# Shaping a nanobody against a YtkA-like domain

The target, a YtkA-like domain-containing protein from Chloroflexota: MIRTTALFVVIGFALIGCRESAQPPTTTPEGTPQIDITVDTESTRVGDTVLIVTVTDTAGAPVDAQEIRVRADMTHAGMMPVLGQTDSGEDGRYRVPLQWSMGGSWTVTVTVVLPNGVTAEDTFDFEIES

The starting nanobody (VHH): QVQLVESGGGLVQAGGSLRLSCAASGRTSNIQQTGWFRQAPGKEREFVAVVLVLFDYSDYAHSVKGRFTISRDNAKNTVYLQMNSLKPEDTAVYYCAVDGATSASDYIFYWGQGTQVTVSS

This is the structural model for those sequences.
């Protein structure tokens, strides 16, 4: 129903003269890994949680990470960021212990360190209940 | 209760270096992170650096990254802030802080008394 015009592909078969699936050459910044990061939290309440970080390549296959680093920031100045870390996981899934220090809006920066030392990073927002 | 004592502040010329120390005593087993904050006259206290107690992971405010390094000496229950390439805008009282938890919802947070750093131009 909705026009799906955004996606490009080098294969010009889009039948309706569509260049929406047209393929601009994919160039990523040199050295930037093409991976997808998602994050869920086991708890959205003040106190202990575990972040479930899932790391996959563009084909959906699990990615082996050397380390997952997390920095959680609240928007208020003067608050100590909360750090989390793990160097173990399975099938692209990593459990990162972390504690929400107070209720409110948090921005979580997740950094994936790959075995060759290259990193990928993304941010995620959470609302934490008191 | 946790007591924090900062030391190592002083007067230094721009471009110089100082090393601050934060000695922790008391019930230190519940500390999960140690960090540094600073407060210049007439300004709000701001985050400087934090280190996770059990892992080799630290992070910094953007304004100090590359110039300041936080480190730990677990045998002495002491955290250090090495400050290099100091600028006049680094002039502030520097506070050590710790946080952690005693239970899933029981958060702790303590501040030290502060140590003055003055960077002259």
């Amino acid at each position: 129903m909705i026009r799906t015009t955004a996606l490009f592909v080098v294969i010009g078969f889009a039948l309706i003269g569509c260049r929406e699936s047209a393929q601009p050459p994919t160039t990523t910044p040199e050295g930037t890994p093409q991976i997808d990061i998602t994050v869920d939290t086991e708890s959205t309440r003040v106190g202990d949680t575990v972040l479930i970080v899932t790391v996959t390549d563009t084909a959906g296959a699990p990615v082996d990470a050397q380390e997952i680093r997390v920095r959680a920031d609240m928007t208020h100045a003067g608050m100590m960021p909360v750090l989390g870390q793990t160097d173990s996981g399975e099938d692209g899934r990593y459990r990162v212990p972390l504690q929400w220090s107070m209720g409110g809006s948090w921005t979580v920066t997740v950094t994936v360190v790959l075995p060759n030392g290259v990193t990928a990073e993304d941010t995620f927002d959470f609302e934490i209940e008191s | 209760q946790v007591q924090l004592v900062e030391s190592g502040g002083g007067l230094v010329q721009a471009g110089g270096s100082l090393r601050l120390s934060c000695a922790a005593s008391g019930r230190t087993s519940n500390i999960q992170q140690t960090g540094w904050f600073r407060q210049a006259p007439g300004k709000e206290r701001e985050f400087v650096a934090v280190v996770l107690v059990l892992f080799d992971y630290s992070d910094y405010a953007h304004s100090v990254k590359g110039r300041f390094t936080i480190s730990r000496d677990n045998a002495k229950n002491t955290v250090y802030l090495q400050m290099n390439s100091l600028k006049p805008e680094d002039t502030a009282v520097y506070y050590c802080a710790v946080d952690g938890a005693t239970s899933a919802s029981d958060y702790i947070f303590y501040w030290g008394q502060g140590t003055q750093v003055t960077v002259s131009s």

The site spans target strand residues Arg69 to Arg71 and Val82 to Gln85, the loop carrying Met80 and Pro81, and a patch around Gly47, Asp48, Gln99 and Ser101. Numbering is sequential along each chain and follows no antibody scheme, and all mutations are in the binder. Every structure and outcome here is a computed prediction, plausible but unverified by experiment.

## Step 1: D59Y

Asp59 in the binder's CDR2 lies against target Arg71 and forms a salt bridge with it. What happens when tyrosine takes its place?

Predicted binding is essentially unchanged, and the starting design remains the current lead. Tyr59 contacts target Arg71, Pro81 and Leu83, but the salt bridge disappears, as does the hydrogen bond between binder Tyr60's backbone and Arg71. The added packing may roughly repay the lost polar contacts.

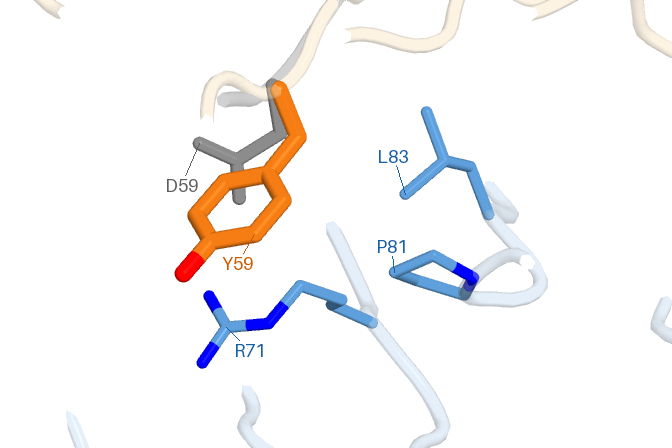
D59Y beside target Arg71, Pro81 and Leu83, with the old side chain gray, the new one orange and target residues blue. Only one of the repeated predictions is pictured each time, with dashes for its possible hydrogen bonds; the text follows the consensus of the predictions, so the two can differ.

## Step 2: G35L

Gly35 in CDR1 only grazes target Met80. How does a leucine fare here?

The predicted loss is large, and the mutation is dropped. No reliable binding arrangement emerges, so there are no contacts to inspect. Possibly the space beside Met80 is too small for leucine.

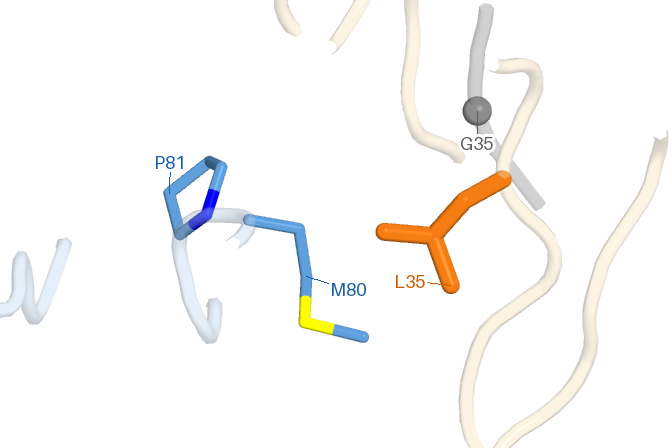
G35L with target Met80 and Pro81.

## Step 3: Y57N+A104R+S105I+F109L

CDR2's Tyr57 covers target Arg69, Val70, Leu83 and Gly84 and hydrogen-bonds to Val70's backbone. In CDR3, Ala104 pairs backbones with target Asp48, Ser105 has no stable contact, and Phe109 rests on target Met80. What does replacing all four do?

The modelled interaction gets weaker, so the current lead stays. Asn57 trades the broad strand contact for packing and a hydrogen bond with target Gln85. Arg104 and Leu109 merely brush the target, although binder Gln33 gains contact with Met80. Lost aromatic packing is a plausible cause, but no mutation can be singled out.

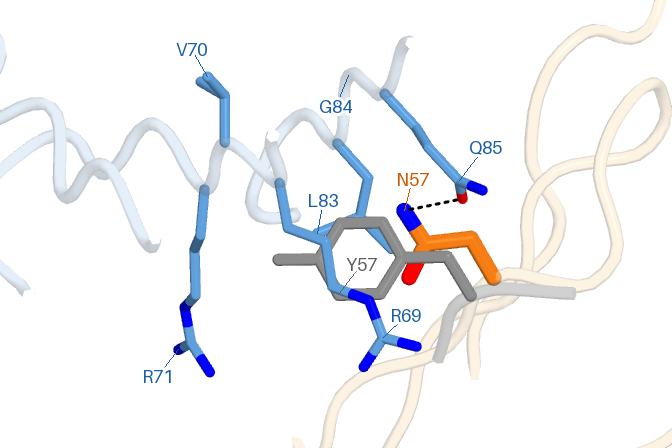
Y57N among target Arg69 to Arg71 and Leu83 to Gln85.

## Step 4: G35S

Binder Gly35 has no side chain to extend toward target Met80. What follows from adding serine's small one?

This is predicted to diminish binding and is set aside. Binder Ser35 and Gln33 now meet Met80, and binder Tyr107 hydrogen-bonds to target Gln99, but binder Val50 loses Met80. Burying a hydroxyl beside methionine may cost more than the new contacts return.

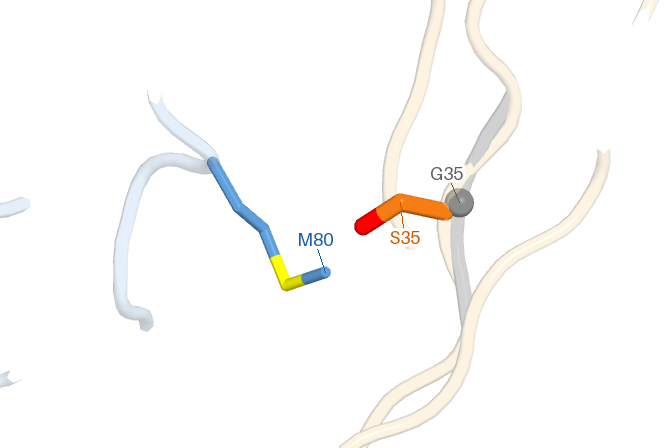
G35S next to target Met80.

## Step 5: T34A+D99L+A104D+S105G

In CDR3, Asp99 leans on target Met80 and Ala104 bonds to target Asp48's backbone. Ser105 and CDR1's Thr34 have no lasting contacts. How does this combination compare?

It makes no appreciable predicted difference and is not kept. Leu99 only skims target Val82, Gln99 and Ser101, and the other new residues make no steady contact. Binder Gln33 picks up Met80, while binder Tyr107 exchanges target Ser101 for Gly47 and a hydrogen bond to Asp48, perhaps offsetting the losses.

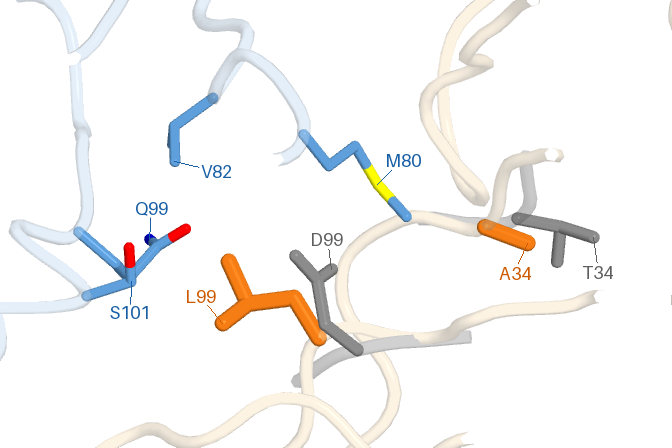
D99L+T34A with target Met80, Val82, Gln99 and Ser101.

## Step 6: G35T+L52M+Y57F+D99R

Binder Gly35 and Asp99 border target Met80, CDR2's Leu52 lies on target Leu83 and Gly84, and Tyr57 spans the strands while bonding to target Val70. What comes of mutating them together?

The modelled interaction gets stronger, and this design becomes the current lead. Thr35 presses against Met80, Met52 keeps leucine's partners, Phe57 retains most of tyrosine's packing without the hydrogen bond, and Arg99 hydrogen-bonds to target Gln99.

Elsewhere, binder Asp56's backbone bonds to target Arg69, and binder Phe47 and Tyr107 reach target Arg71 and Gly47 respectively, though binder Val50 leaves Met80. Threonine's methyl group may suit Met80 better than serine alone does, without leucine's bulk, but this step cannot divide the credit.

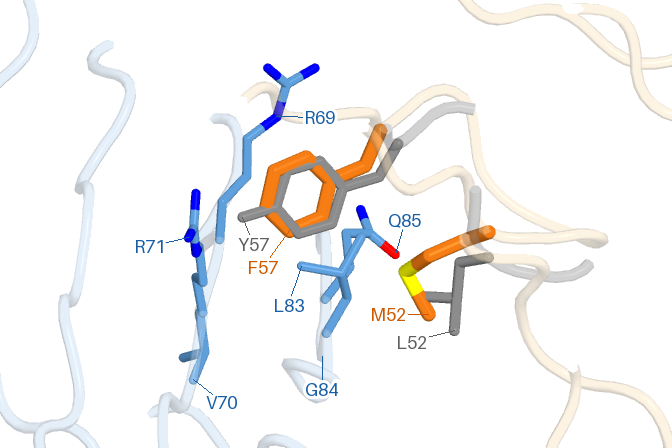
Y57F+L52M against target Arg69 to Arg71 and Leu83 to Gln85.

## Step 7: M52F+F57L+A97L+S105G

Binder Met52 and Phe57 share target Leu83 and cover nearby strand residues. In CDR3, Ala97 lightly touches target Met80, and Ser105 grazes target Val46 and Gly47. What is the effect of these four mutations?

Predicted binding falls steeply, and none is retained. The complex cannot be placed with confidence. Crowding by Phe52 or Leu97 is possible, as is lost coverage at position 57.

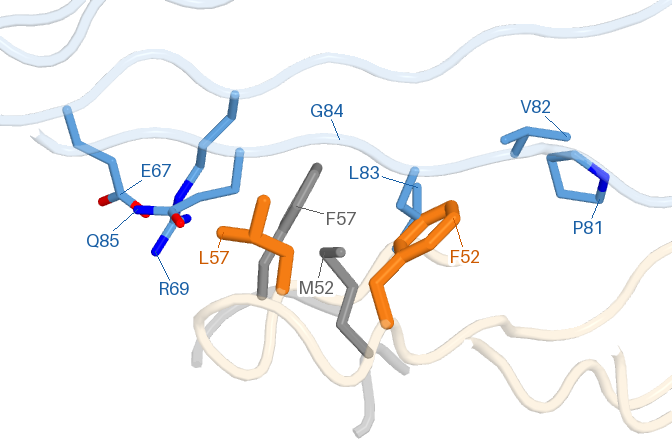
F57L+M52F overlaid on the current lead's pose, near target Glu67, Arg69 and Pro81 to Gln85.

## Step 8: G100A

Gly100 in CDR3 makes no consistent contact with the target. Does adding a methyl group matter?

It brings a predicted loss, so glycine stays. Ala100 has no steady partner either, but binder Tyr107 loses its packing against target Gly47 and Ser101. Glycine may permit a loop shape that positions this tyrosine.

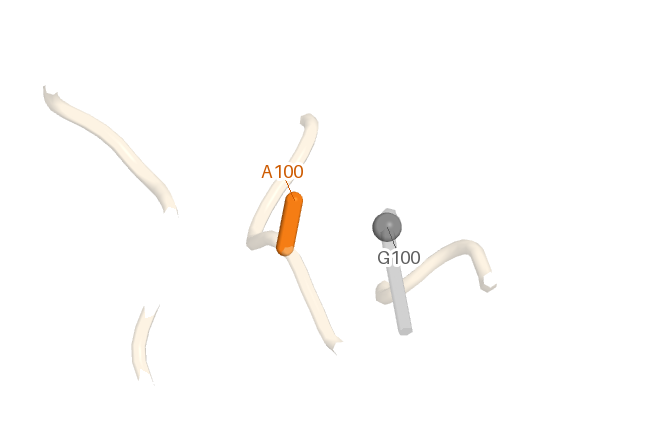
G100A, with no target residue near enough to be drawn.

## Step 9: T35Y+M52W+F57M+Y107W

Binder Thr35 meets target Met80, while Met52 and Phe57 cover the strands around target Leu83. CDR3's Tyr107 nestles against target Gly47, Gln99 and Ser101 and hydrogen-bonds to Asp48. How does the interface respond to this set?

The modelled interaction gets far weaker, leaving the current lead in place. With no trustworthy pose, the cause is uncertain. Three enlarged side chains may overfill the interface, and tryptophan lacks the hydroxyl that tyrosine can offer Asp48.

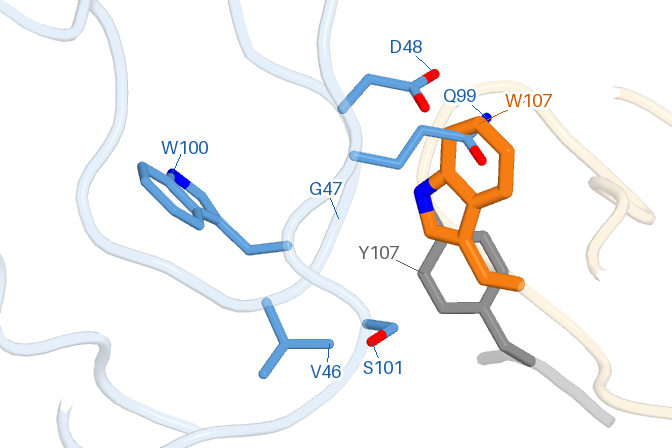
Y107W overlaid on the current lead's pose, beside target Val46 to Asp48 and Gln99 to Ser101.

## Step 10: M52L

Binder Met52 lies across target Leu83 and Gly84. What if it alone returns to the original leucine?

The reversal is predicted to diminish binding sharply, and methionine is kept. Leu52 holds Leu83 but misses Gly84. Binder Tyr107 also loses target Ser101, although binder Val50 gains target Pro81. Methionine's longer, unbranched chain probably fits better in this setting. Leucine does reach Gly84 in the starting design, so the preference may depend on its neighbors.

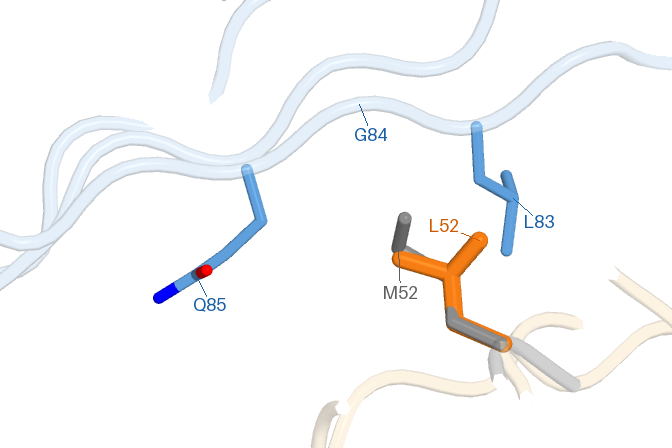
M52L beside target Leu83, Gly84 and Gln85.

## Step 11: Q33H

Gln33 in CDR1 hydrogen-bonds to the target backbone at Pro81 and Leu83. How does histidine compare?

The result is a predicted loss, and Gln33 remains. His33 keeps the Leu83 bond and lies against target Val82 and Leu83, but gives up the Pro81 bond. CDR3 gains some packing, yet its Tyr107 loses a hydrogen bond to target Asp48. Glutamine's flexible amide, both donor and acceptor, seems better matched to this exposed backbone.

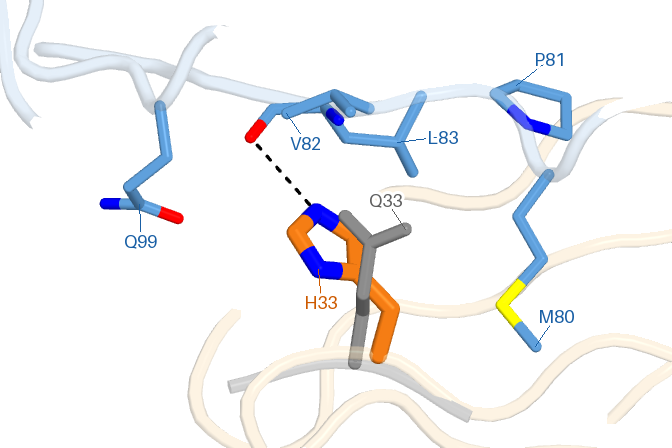
Q33H with target Met80 to Leu83 and Gln99.

## Step 12: Q32N+M52L+L54S+R99L

CDR1's Gln32 brushes target Gln99, to which binder Arg99 hydrogen-bonds. In CDR2, Met52 covers target Leu83 and Gly84, and Leu54 has no regular partner. Where do these mutations take the design?

Modelled binding weakens, and the set is discarded. Asn32 and Leu52 keep their predecessors' contacts, while Leu99 rests on target Ser101 without arginine's bond. The backbones of binder Asp56 and Tyr60 release target Arg69 and Arg71. These lost bonds may outweigh new packing on target Pro81 and Met102. The drop is smaller than with M52L alone, again suggesting that context matters.

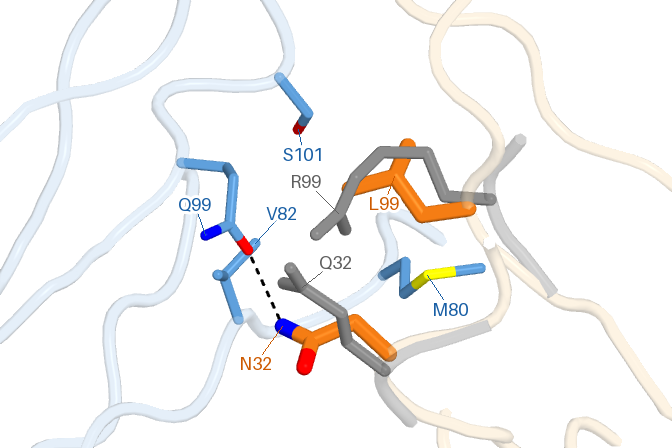
R99L+Q32N near target Met80, Val82, Gln99 and Ser101.

## Step 13: F57W+V98F+A104R+S105A

Binder Phe57 sits on target Arg69, Val70 and Leu83. In CDR3, Val98 skims target Met80, while Ala104 and Ser105 skim the target's Val46 to Asp48 stretch. What does this combination yield?

A large predicted loss follows, so the current lead stands. Trp57 adds target Arg71, but binder Met52 loses target Gly84 and binder Asp56 loses its bond to Arg69. The new CDR3 residues make faint contact at most. The larger ring may displace its CDR2 neighbors, though the other mutations could also be responsible.

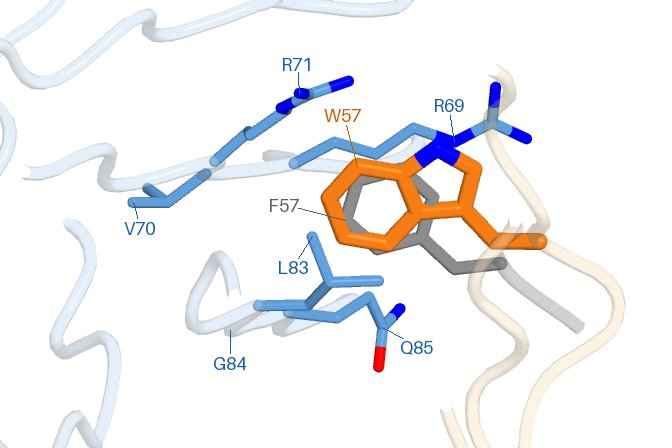
F57W among target Arg69 to Arg71 and Leu83 to Gln85.

## Step 14: S105T

CDR3's Ser105 makes only glancing contact with target Val46 and Gly47. What does threonine change?

It is predicted to boost binding and joins the current lead. Thr105 settles against Gly47. Glycine leaves its backbone accessible, and the extra methyl group probably fills the space above it while the hydroxyl is preserved.

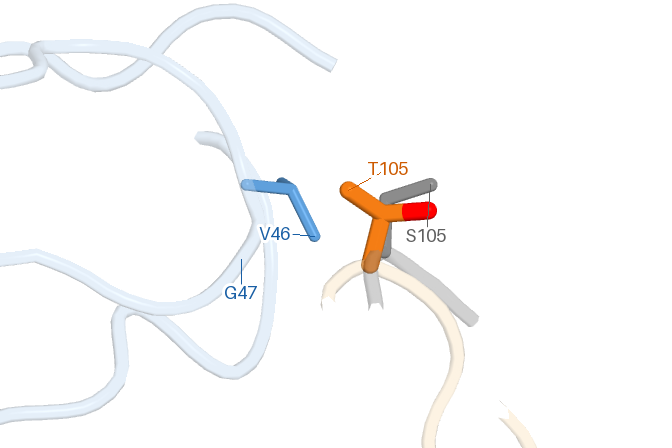
S105T beside target Val46 and Gly47.

## Step 15: Q33Y+D56Q+F57R+D59E

Binder Gln33 bonds to the backbone of target Pro81 and Leu83. In CDR2, Asp56's backbone bonds to target Arg69, Phe57 spans the strands, and Asp59 pairs with target Arg71. What happens when all four change?

The modelled interaction gets much weaker, and the variant is rejected. The binder adopts a different pose. Arg57 hydrogen-bonds to target Val70, Gly84 and Gln85, and Glu59 keeps the salt bridge, but Tyr33 and Gln56 lose their predecessors' bonds. The new polar contacts apparently cannot replace the original anchors.

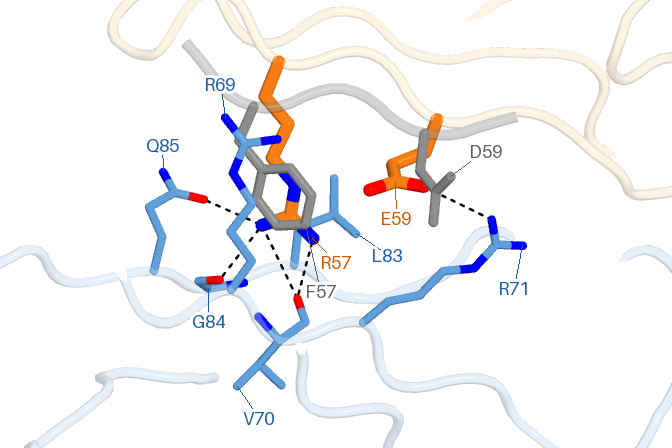
F57R+D59E with target Arg69 to Arg71 and Leu83 to Gln85.

## The resulting design

The best design overall carries G35T+L52M+Y57F+D99R+S105T, from steps 6 and 14: QVQLVESGGGLVQAGGSLRLSCAASGRTSNIQQTTWFRQAPGKEREFVAVVMVLFDFSDYAHSVKGRFTISRDNAKNTVYLQMNSLKPEDTAVYYCAVRGATSATDYIFYWGQGTQVTVSS

Its predicted gain over the start is large, and its interface is modelled with confidence.

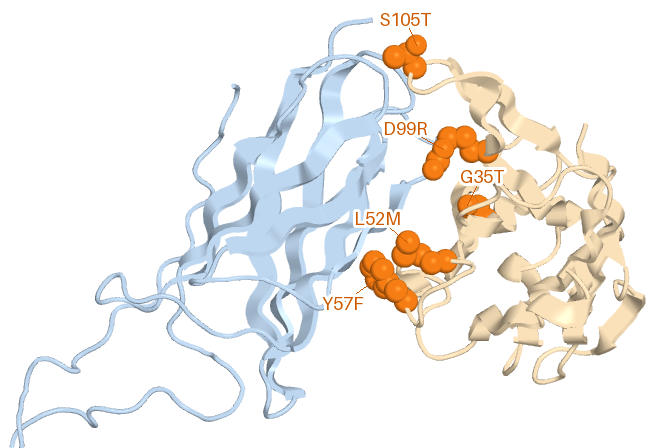
The final complex, with the target pale blue, the binder pale orange and side chains that differ from the start as orange spheres.

## What this target wants from a binder

On the target strands around Val70, Leu83 and Gly84, the predictions favor a fitted hydrophobic cover: flexible methionine at binder position 52 and an aromatic ring at 57. Target Met80 is surrounded by binder Thr35, Phe37 and Phe109. Met52 has support from a single mutation, whereas Thr35, Phe57 and Arg99 are supported only as part of a group.

The favored polar anchors are binder Gln33 on the target backbone at Pro81 and Leu83, binder Gln32 and Arg99 on target Gln99, and CDR2 backbone bonds to target Arg69 and Arg71. Binder Asp59 adds a salt bridge, though tyrosine does about as well in the starting design. Near target Gly47 and Asp48, the predictions favor a CDR3 with compact Thr105, hydrogen-bonding Tyr107 and Ala104's backbone pairing, with glycine kept at 100.

They argue against leucine or serine at binder position 35, histidine at 33, and leucine at 52 once its neighbors have changed. Sets that add several bulky side chains also fare poorly. Extra contacts often fail to give a predicted gain when existing ones are lost in the exchange.